User: What surface of bacterial methionine--tRNA ligase does this nanobody cover?

Target: METITYDDFAKLNIRIGTIVSVETIEGADKLLKLMVDVGEEAPRQILSGIRTFFEDPQELVGKQCPFLINLAPRTIRGLESNGMILAAGDNETFSLLHPAKPLPHGTEVH

Starting nanobody: QVQLQESGGGLVQAGGSLRLSCTTSGRTSTLRALSWFRQAPGEEREFVGAISTRGGSTDYADSVKGRFTISRDNAKNTFYLQMNSLKTEDTAVYYCAAAHPFFFGEPELYDYWGQGTQVTVSS

A model of the two together, with the target as the first chain:
Amino acid sequence: METITYDDFAKLNIRIGTIVSVETIEGADKLLKLMVDVGEEAPRQILSGIRTFFEDPQELVGKQCPFLINLAPRTIRGLESNGMILAAGDNETFSLLHPAKPLPHGTEVH
Amino acid sequence: QVQLQESGGGLVQAGGSLRLSCTTSGRTSTLRALSWFRQAPGEEREFVGAISTRGGSTDYADSVKGRFTISRDNAKNTFYLQMNSLKTEDTAVYYCAAAHPFFFGEPELYDYWGQGTQVTVSS
Repeated sequence: METITYDDFAKLNIRIGTIVSVETIEGADKLLKLMVDVGEEAPRQILSGIRTFFEDPQELVGKQCPFLINLAPRTIRGLESNGMILAAGDNETFSLLHPAKPLPHGTEVH
Repeated sequence: QVQLQESGGGLVQAGGSLRLSCTTSGRTSTLRALSWFRQAPGEEREFVGAISTRGGSTDYADSVKGRFTISRDNAKNTFYLQMNSLKTEDTAVYYCAAAHPFFFGEPELYDYWGQGTQVTVSS
């Protein structure tokens, strides 16, 4: 197993974000467009490949999850994605992660 | 860096079988998804199937379910696409691909790609 230093970990900016809206994307059956409040002036747009794990993606609105917010932006299907939702598992064991109690938007994960 | 190399393509009659191999090398320990895509002339790359490097779960495009199977041999740093009951519409260049995050199905999310191997299914 390859190890890292704390300096490597410290490069990550992980925040508790609140999902404020969710949209499906035409032609991309596995993607969701999330607007996420991470304590900034306006919500961030983050695209994530988690569509198939939710029969009704609107159930995600209001939930808090950890987000990596200093990932380099990507363009996917012509839409900019500015971060990544952190989750656990794979197709058969997939789970989002939530704080044990509600937290202010943008609370640091360390 | 990660390098991927496909092998095993060729000409096969409809109803036949073929197994493709993808050998991975380089810094592979951080990869989470290993996938096959295909591209027919004049079409966009199409997701065929994927296998997770954690737990080994699989997902397949509807057009190939029940006919194609993905497997891995970690000792050889290789994953495979077993293609059975081949149809002429399966004719394409097949690409293996790999991604650091756990994403299936969207080619723009894959950071590493092989050069492709031609599969031709004749009637």

Advisor: It covers a patch of strands and loops that mixes charged and hydrophobic residues. Numbering runs sequentially along each chain, without an antibody scheme. The nanobody's Arg27 in CDR1 forms a salt bridge with target Glu2. CDR2 meets target Lys30, Asp90 and Glu92, while CDR3 spreads over Leu31, Gly49, Arg74, Ile76, Arg77, Asp90 and Asn91. All structures and binding effects here are computed rather than measured.

User: I only have budget for nanobody swaps that improve binding. Does Ser29 to Arg with Asp111 to Gly qualify?

Advisor: It doesn't; predicted binding goes down. Ser29 has no stable contact, whereas Asp111 forms a salt bridge with target Arg74 that glycine cannot make. That loss may matter, but the design has no reliable pose to inspect. The starting nanobody remains the incumbent, the best so far, on which each new design builds.

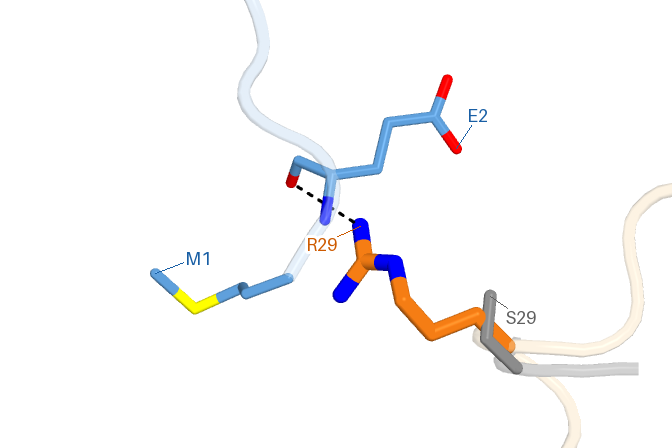
Ser29 to Arg near target Met1 and Glu2, with the old side chain gray, the new one orange and target residues blue. Dashes in these pictures mark polar contacts in a single prediction; the text counts only contacts that most of the models share.

User: Is Phe103 to Gln with Asp111 to Lys likely to strengthen binding?

Advisor: No, it is predicted to weaken it, and the docking is uncertain. The swaps remove a ring resting on target Gly49 and reverse the charge facing target Arg74. Either could be responsible.

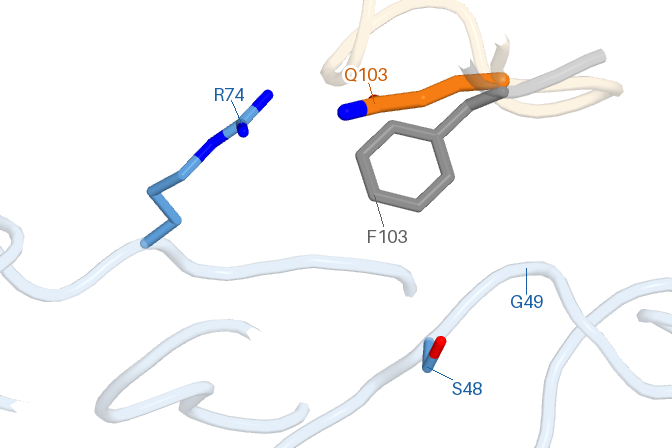
Phe103 to Gln, with target Ser48, Gly49 and Arg74.

User: What happens if we go with Ser29 to Gly?

Advisor: Nothing really; predicted binding is roughly unchanged. Neither residue holds a steady contact with the target, and the incumbent stays.

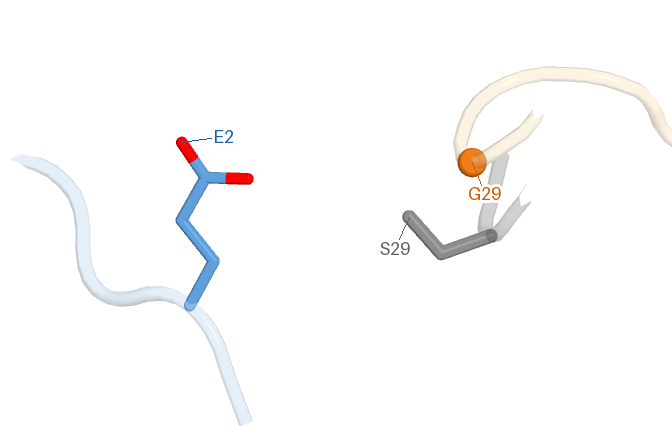
Ser29 to Gly, with target Glu2.

User: Comment on whether Tyr110 to Gln favours or disfavours binding.

Advisor: It does neither in the prediction. Tyrosine has no lasting contact and glutamine only grazes target Arg74, so little seems to be at stake. The swap is set aside.

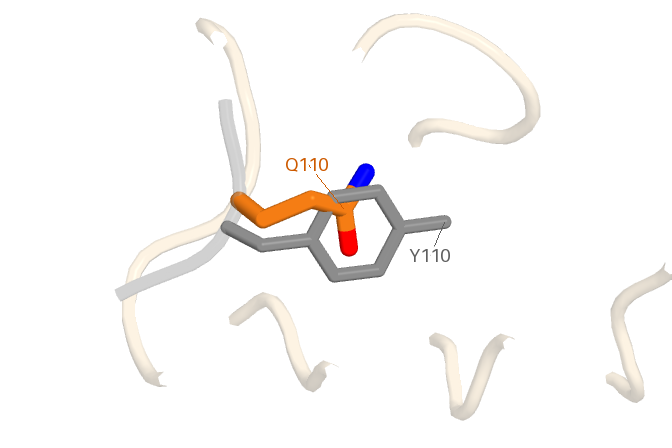
Tyr110 to Gln, with no target residue close enough to draw.

User: Would you keep or drop Pro101 to Val with Leu109 to Met?

Advisor: Keep it; predicted binding improves, making this the incumbent. Pro101 has no steady contact, while valine brushes target Met84. Leu109 only skims target Leu31, Arg74 and Ile76, whereas methionine packs against the latter two and makes a backbone hydrogen bond to Arg74. Its flexible, unbranched chain may fit better, though neither swap is isolated. Nanobody Ser29 also gains a hydrogen bond to target Glu2, and Glu106 settles against target Ile76 and Arg77.

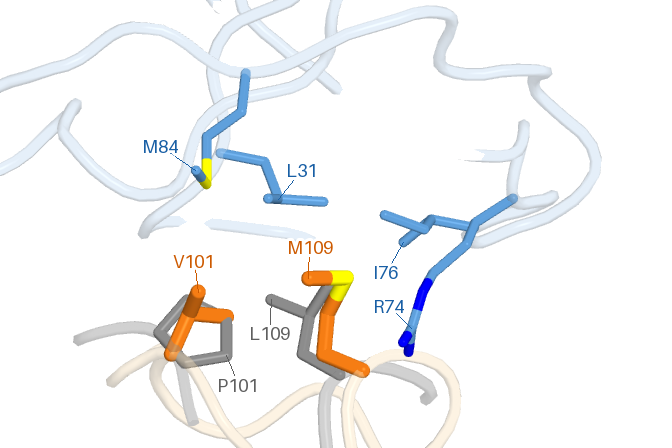
Leu109 to Met and Pro101 to Val, with target Leu31, Arg74, Ile76 and Met84.

User: How does Arg27 to Gly with Glu106 to Asp change affinity?

Advisor: It lowers predicted affinity sharply. Glycine forfeits the salt bridge to target Glu2. Aspartate keeps the bridge to target Arg77 and the contact with Leu31 but, one carbon shorter, stops packing against Ile76 and Arg77. Both swaps may contribute, and new hydrogen bonds elsewhere apparently fail to compensate.

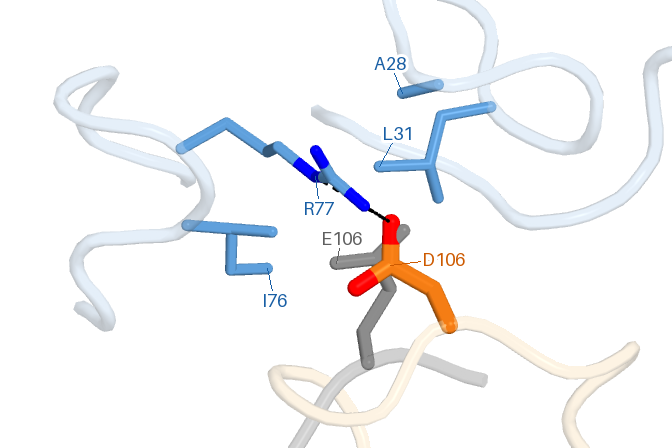
Glu106 to Asp, with target Ala28, Leu31, Ile76 and Arg77.

User: Does Phe102 to Leu earn a place in my budget?

Advisor: It does; predicted binding goes up, and it becomes the incumbent. Phenylalanine only grazes target Asn91, and leucine only grazes Gly89 and Asp90, so local contacts explain little. Elsewhere, nanobody Phe47 gains packing against target Lys30, which may help.

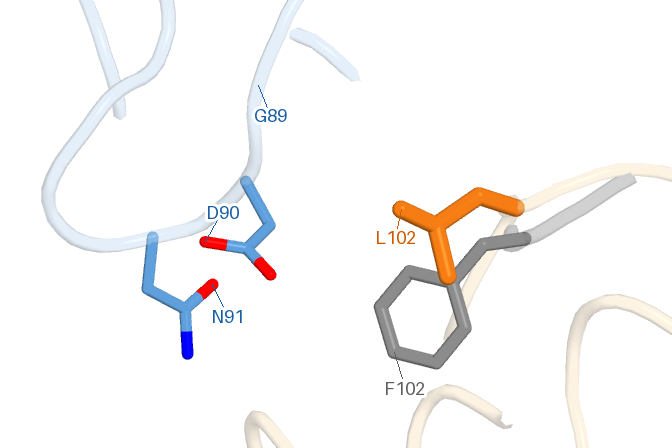
Phe102 to Leu, with target Gly89, Asp90 and Asn91.

User: Is Ser57 to Tyr with Met109 to Phe likely to strengthen binding?

Advisor: No, predicted binding is far weaker, with no dependable pose. In the incumbent, Ser57 lies against target Asp90 and Met109 against target Ile76. A rigid aromatic ring may be too bulky at either site.

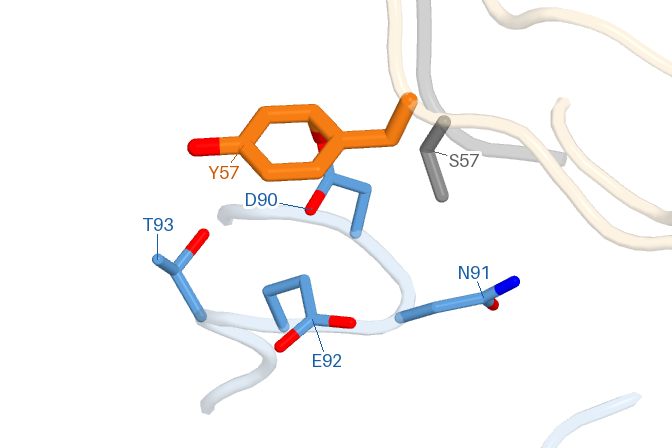
Ser57 to Tyr, with target Asp90, Asn91, Glu92 and Thr93.

User: What happens to binding with Phe103 to His?

Advisor: It is predicted to get weaker. Phenylalanine lies across target Leu31, Ser48 and Gly49, while the smaller, more polar histidine just reaches Gly49. Nanobody Glu106 also loses its packing against target Arg77. The patch around position 103 seems to prefer a hydrophobic ring.

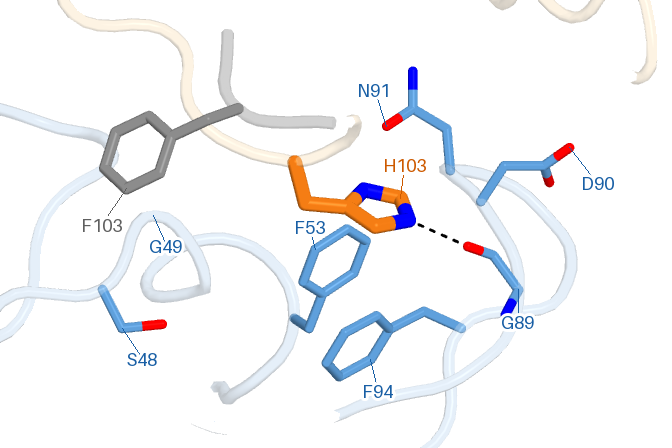
Phe103 to His, with target residues including Ser48, Gly49 and Phe53.

User: Does Asp111 to Asn favour or disfavour binding?

Advisor: It disfavours binding in the prediction. Asparagine is similar in size but neutral, so the salt bridge with target Arg74 fades to a glancing touch. This points to the charge, and fits both earlier designs that replace Asp111.

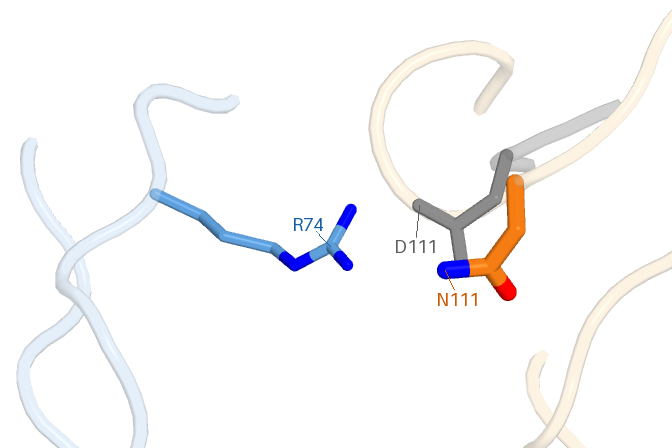
Asp111 to Asn, with target Arg74.

User: Would you keep Val101 to Met or drop it?

Advisor: Drop it; predicted binding suffers. Both side chains rest on target Met84, so that contact doesn't explain it. Nanobody Phe47 loses its packing against target Lys30, perhaps because the longer side chain shifts the fit.

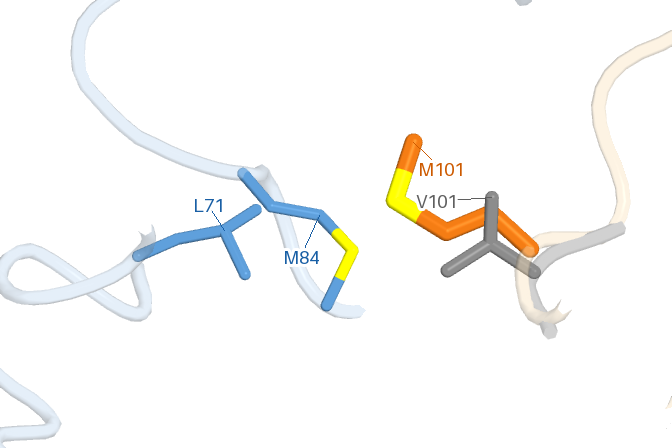
Val101 to Met, with target Leu71 and Met84.

User: How does Ser57 to Phe with Glu106 to Leu change affinity?

Advisor: Expected affinity falls steeply, and the nanobody cannot be placed with confidence. Leucine cannot reproduce glutamate's salt bridge with target Arg77, and phenylalanine may crowd target Asp90 where serine fits. Their effects can't be separated.

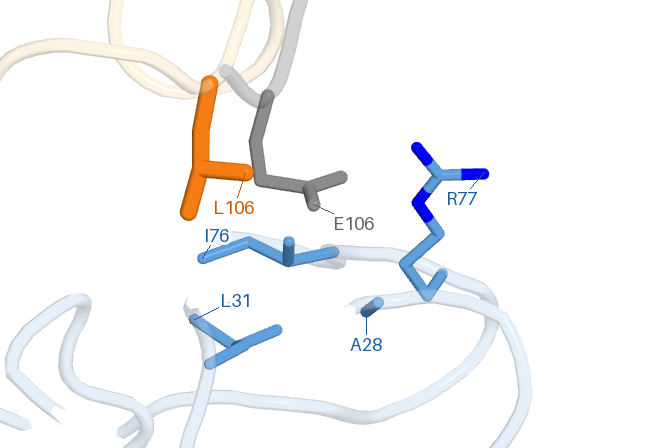
Glu106 to Leu, with target Ala28, Leu31, Ile76 and Arg77.

User: Does Phe104 to Trp qualify for my budget?

Advisor: It doesn't; predicted binding is flat. Phenylalanine brushes target Lys30, while tryptophan presses against it and hydrogen-bonds to target Asn91. The added contacts bring no evident benefit, so Phe104 stays.

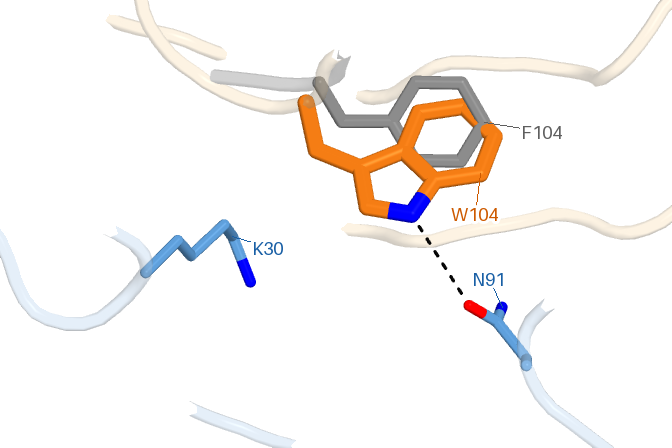
Phe104 to Trp, with target Lys30 and Asn91.

User: Is Leu102 to Arg with Tyr110 to Gln likely to strengthen binding?

Advisor: Yes, it is predicted to, and both swaps enter the incumbent. Where leucine hardly reaches the target loop, the long, positive arginine packs against Asp90, forms a salt bridge with it and hydrogen-bonds to Asn91. Nanobody Ser52 also gains a hydrogen bond to Asp90, although Thr58 loses its backbone bond to Asn91. Position 110 only grazes target Arg74 either way, and that swap alone is neutral in the starting design, so arginine is the likelier cause.

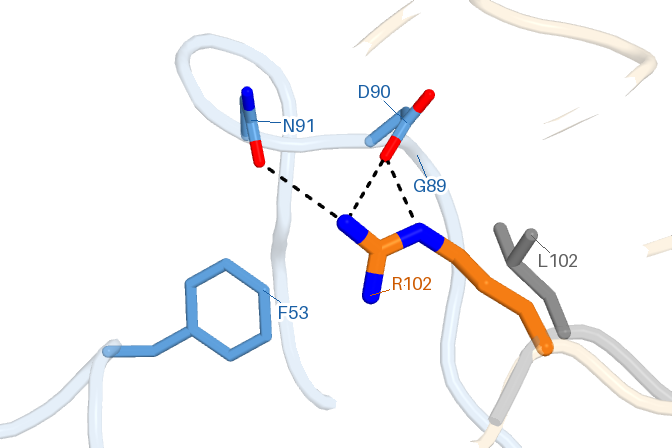
Leu102 to Arg, with target Phe53, Gly89, Asp90 and Asn91.

User: What happens if we go with Gly55 to Asp and Glu108 to Asp?

Advisor: Modelled binding gets weaker. Gly55 lightly touches target Asp90, and aspartate there brings two negative charges together, while nanobody Ser57 loses a hydrogen bond to Asp90. Asp108 retains glutamate's contacts with target Arg74, Thr75 and Ile76 and adds a hydrogen bond to the Arg77 backbone. Repulsion at position 55 is plausible, though not isolated.

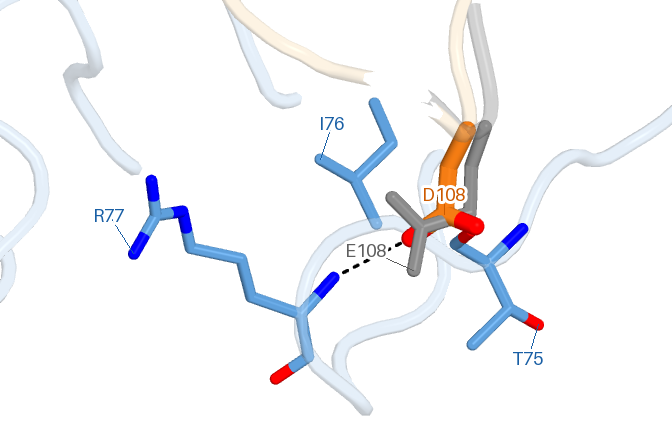
Glu108 to Asp, with target Thr75, Ile76 and Arg77.

User: Comment on whether Asp59 to Tyr with Met109 to Glu favours or disfavours binding.

Advisor: It strongly disfavours predicted binding, and no trustworthy pose emerges. Tyrosine removes the charge paired with target Lys30, while glutamate puts a charge where methionine meets the target's hydrophobic Ile76. Either could be costly.

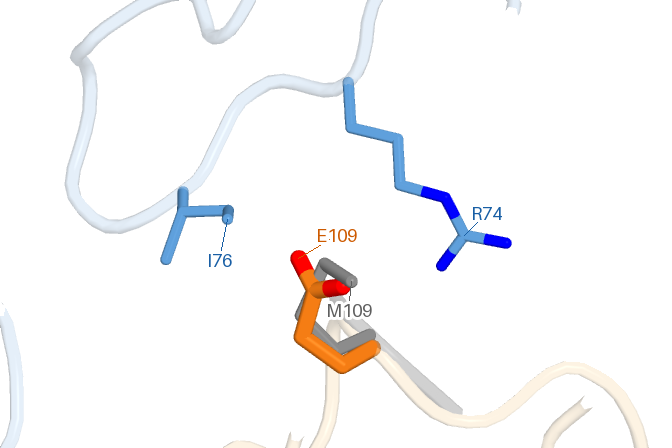
Met109 to Glu, with target Arg74 and Ile76.

User: Would you keep or drop Ser52 to Tyr with Ser57 to Val?

Advisor: Drop it; predicted binding suffers badly. Both serines hydrogen-bond to target Asp90. Tyr52 makes no stable contact, and Val57 lies against Asp90 and Asn91 without hydrogen bonding, probably leaving the carboxylate short of partners. Nanobody Phe103 also loses its packing against target Leu31 and Leu47.

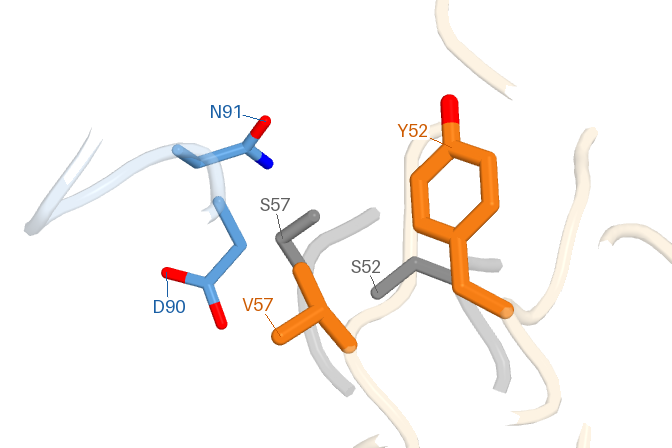
Ser57 to Val and Ser52 to Tyr, with target Asp90 and Asn91.

User: Which design is best overall?

Advisor: The incumbent, which differs from the start by Pro101 to Val, Phe102 to Arg, Leu109 to Met and Tyr110 to Gln. Its predicted binding is far better than the start's, and its interface is modelled with confidence.

Final nanobody: QVQLQESGGGLVQAGGSLRLSCTTSGRTSTLRALSWFRQAPGEEREFVGAISTRGGSTDYADSVKGRFTISRDNAKNTFYLQMNSLKTEDTAVYYCAAAHVRFFGEPEMQDYWGQGTQVTVSS

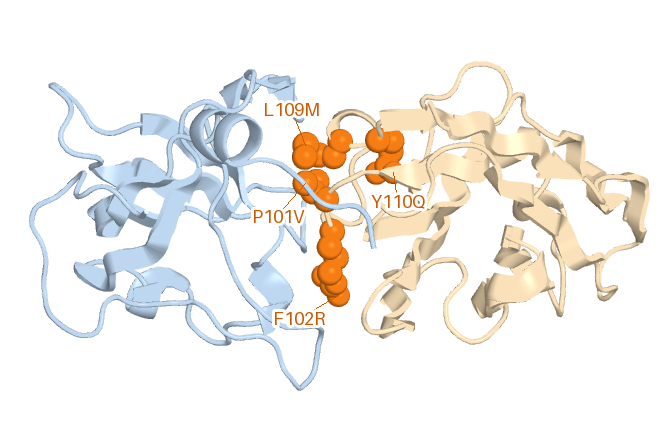
The whole final complex, with the target pale blue, the nanobody pale orange and side chains that differ from the start as orange spheres.

User: What does this target want from a binder?

Advisor: The predictions favour complementary charges: nanobody Asp111 against target Arg74, and probably Arg102 against target Asp90. Paired swaps also suggest keeping Arg27, Asp59 and the full-length Glu106 opposite target Glu2, Lys30 and Arg77 respectively, along with small hydroxyl side chains at nanobody positions 52 and 57 to bond with Asp90.

They also favour well-fitted hydrophobic groups: the Phe103 ring over target Leu31, Ser48 and Gly49, compact Val101 on target Met84, and flexible Met109 on target Ile76. They argue against neutralising Asp111, making position 103 polar or lengthening Val101 to methionine. Less certainly, they warn against bulky replacements for those serines, an acid beside target Asp90, and a ring or an acid at nanobody position 109.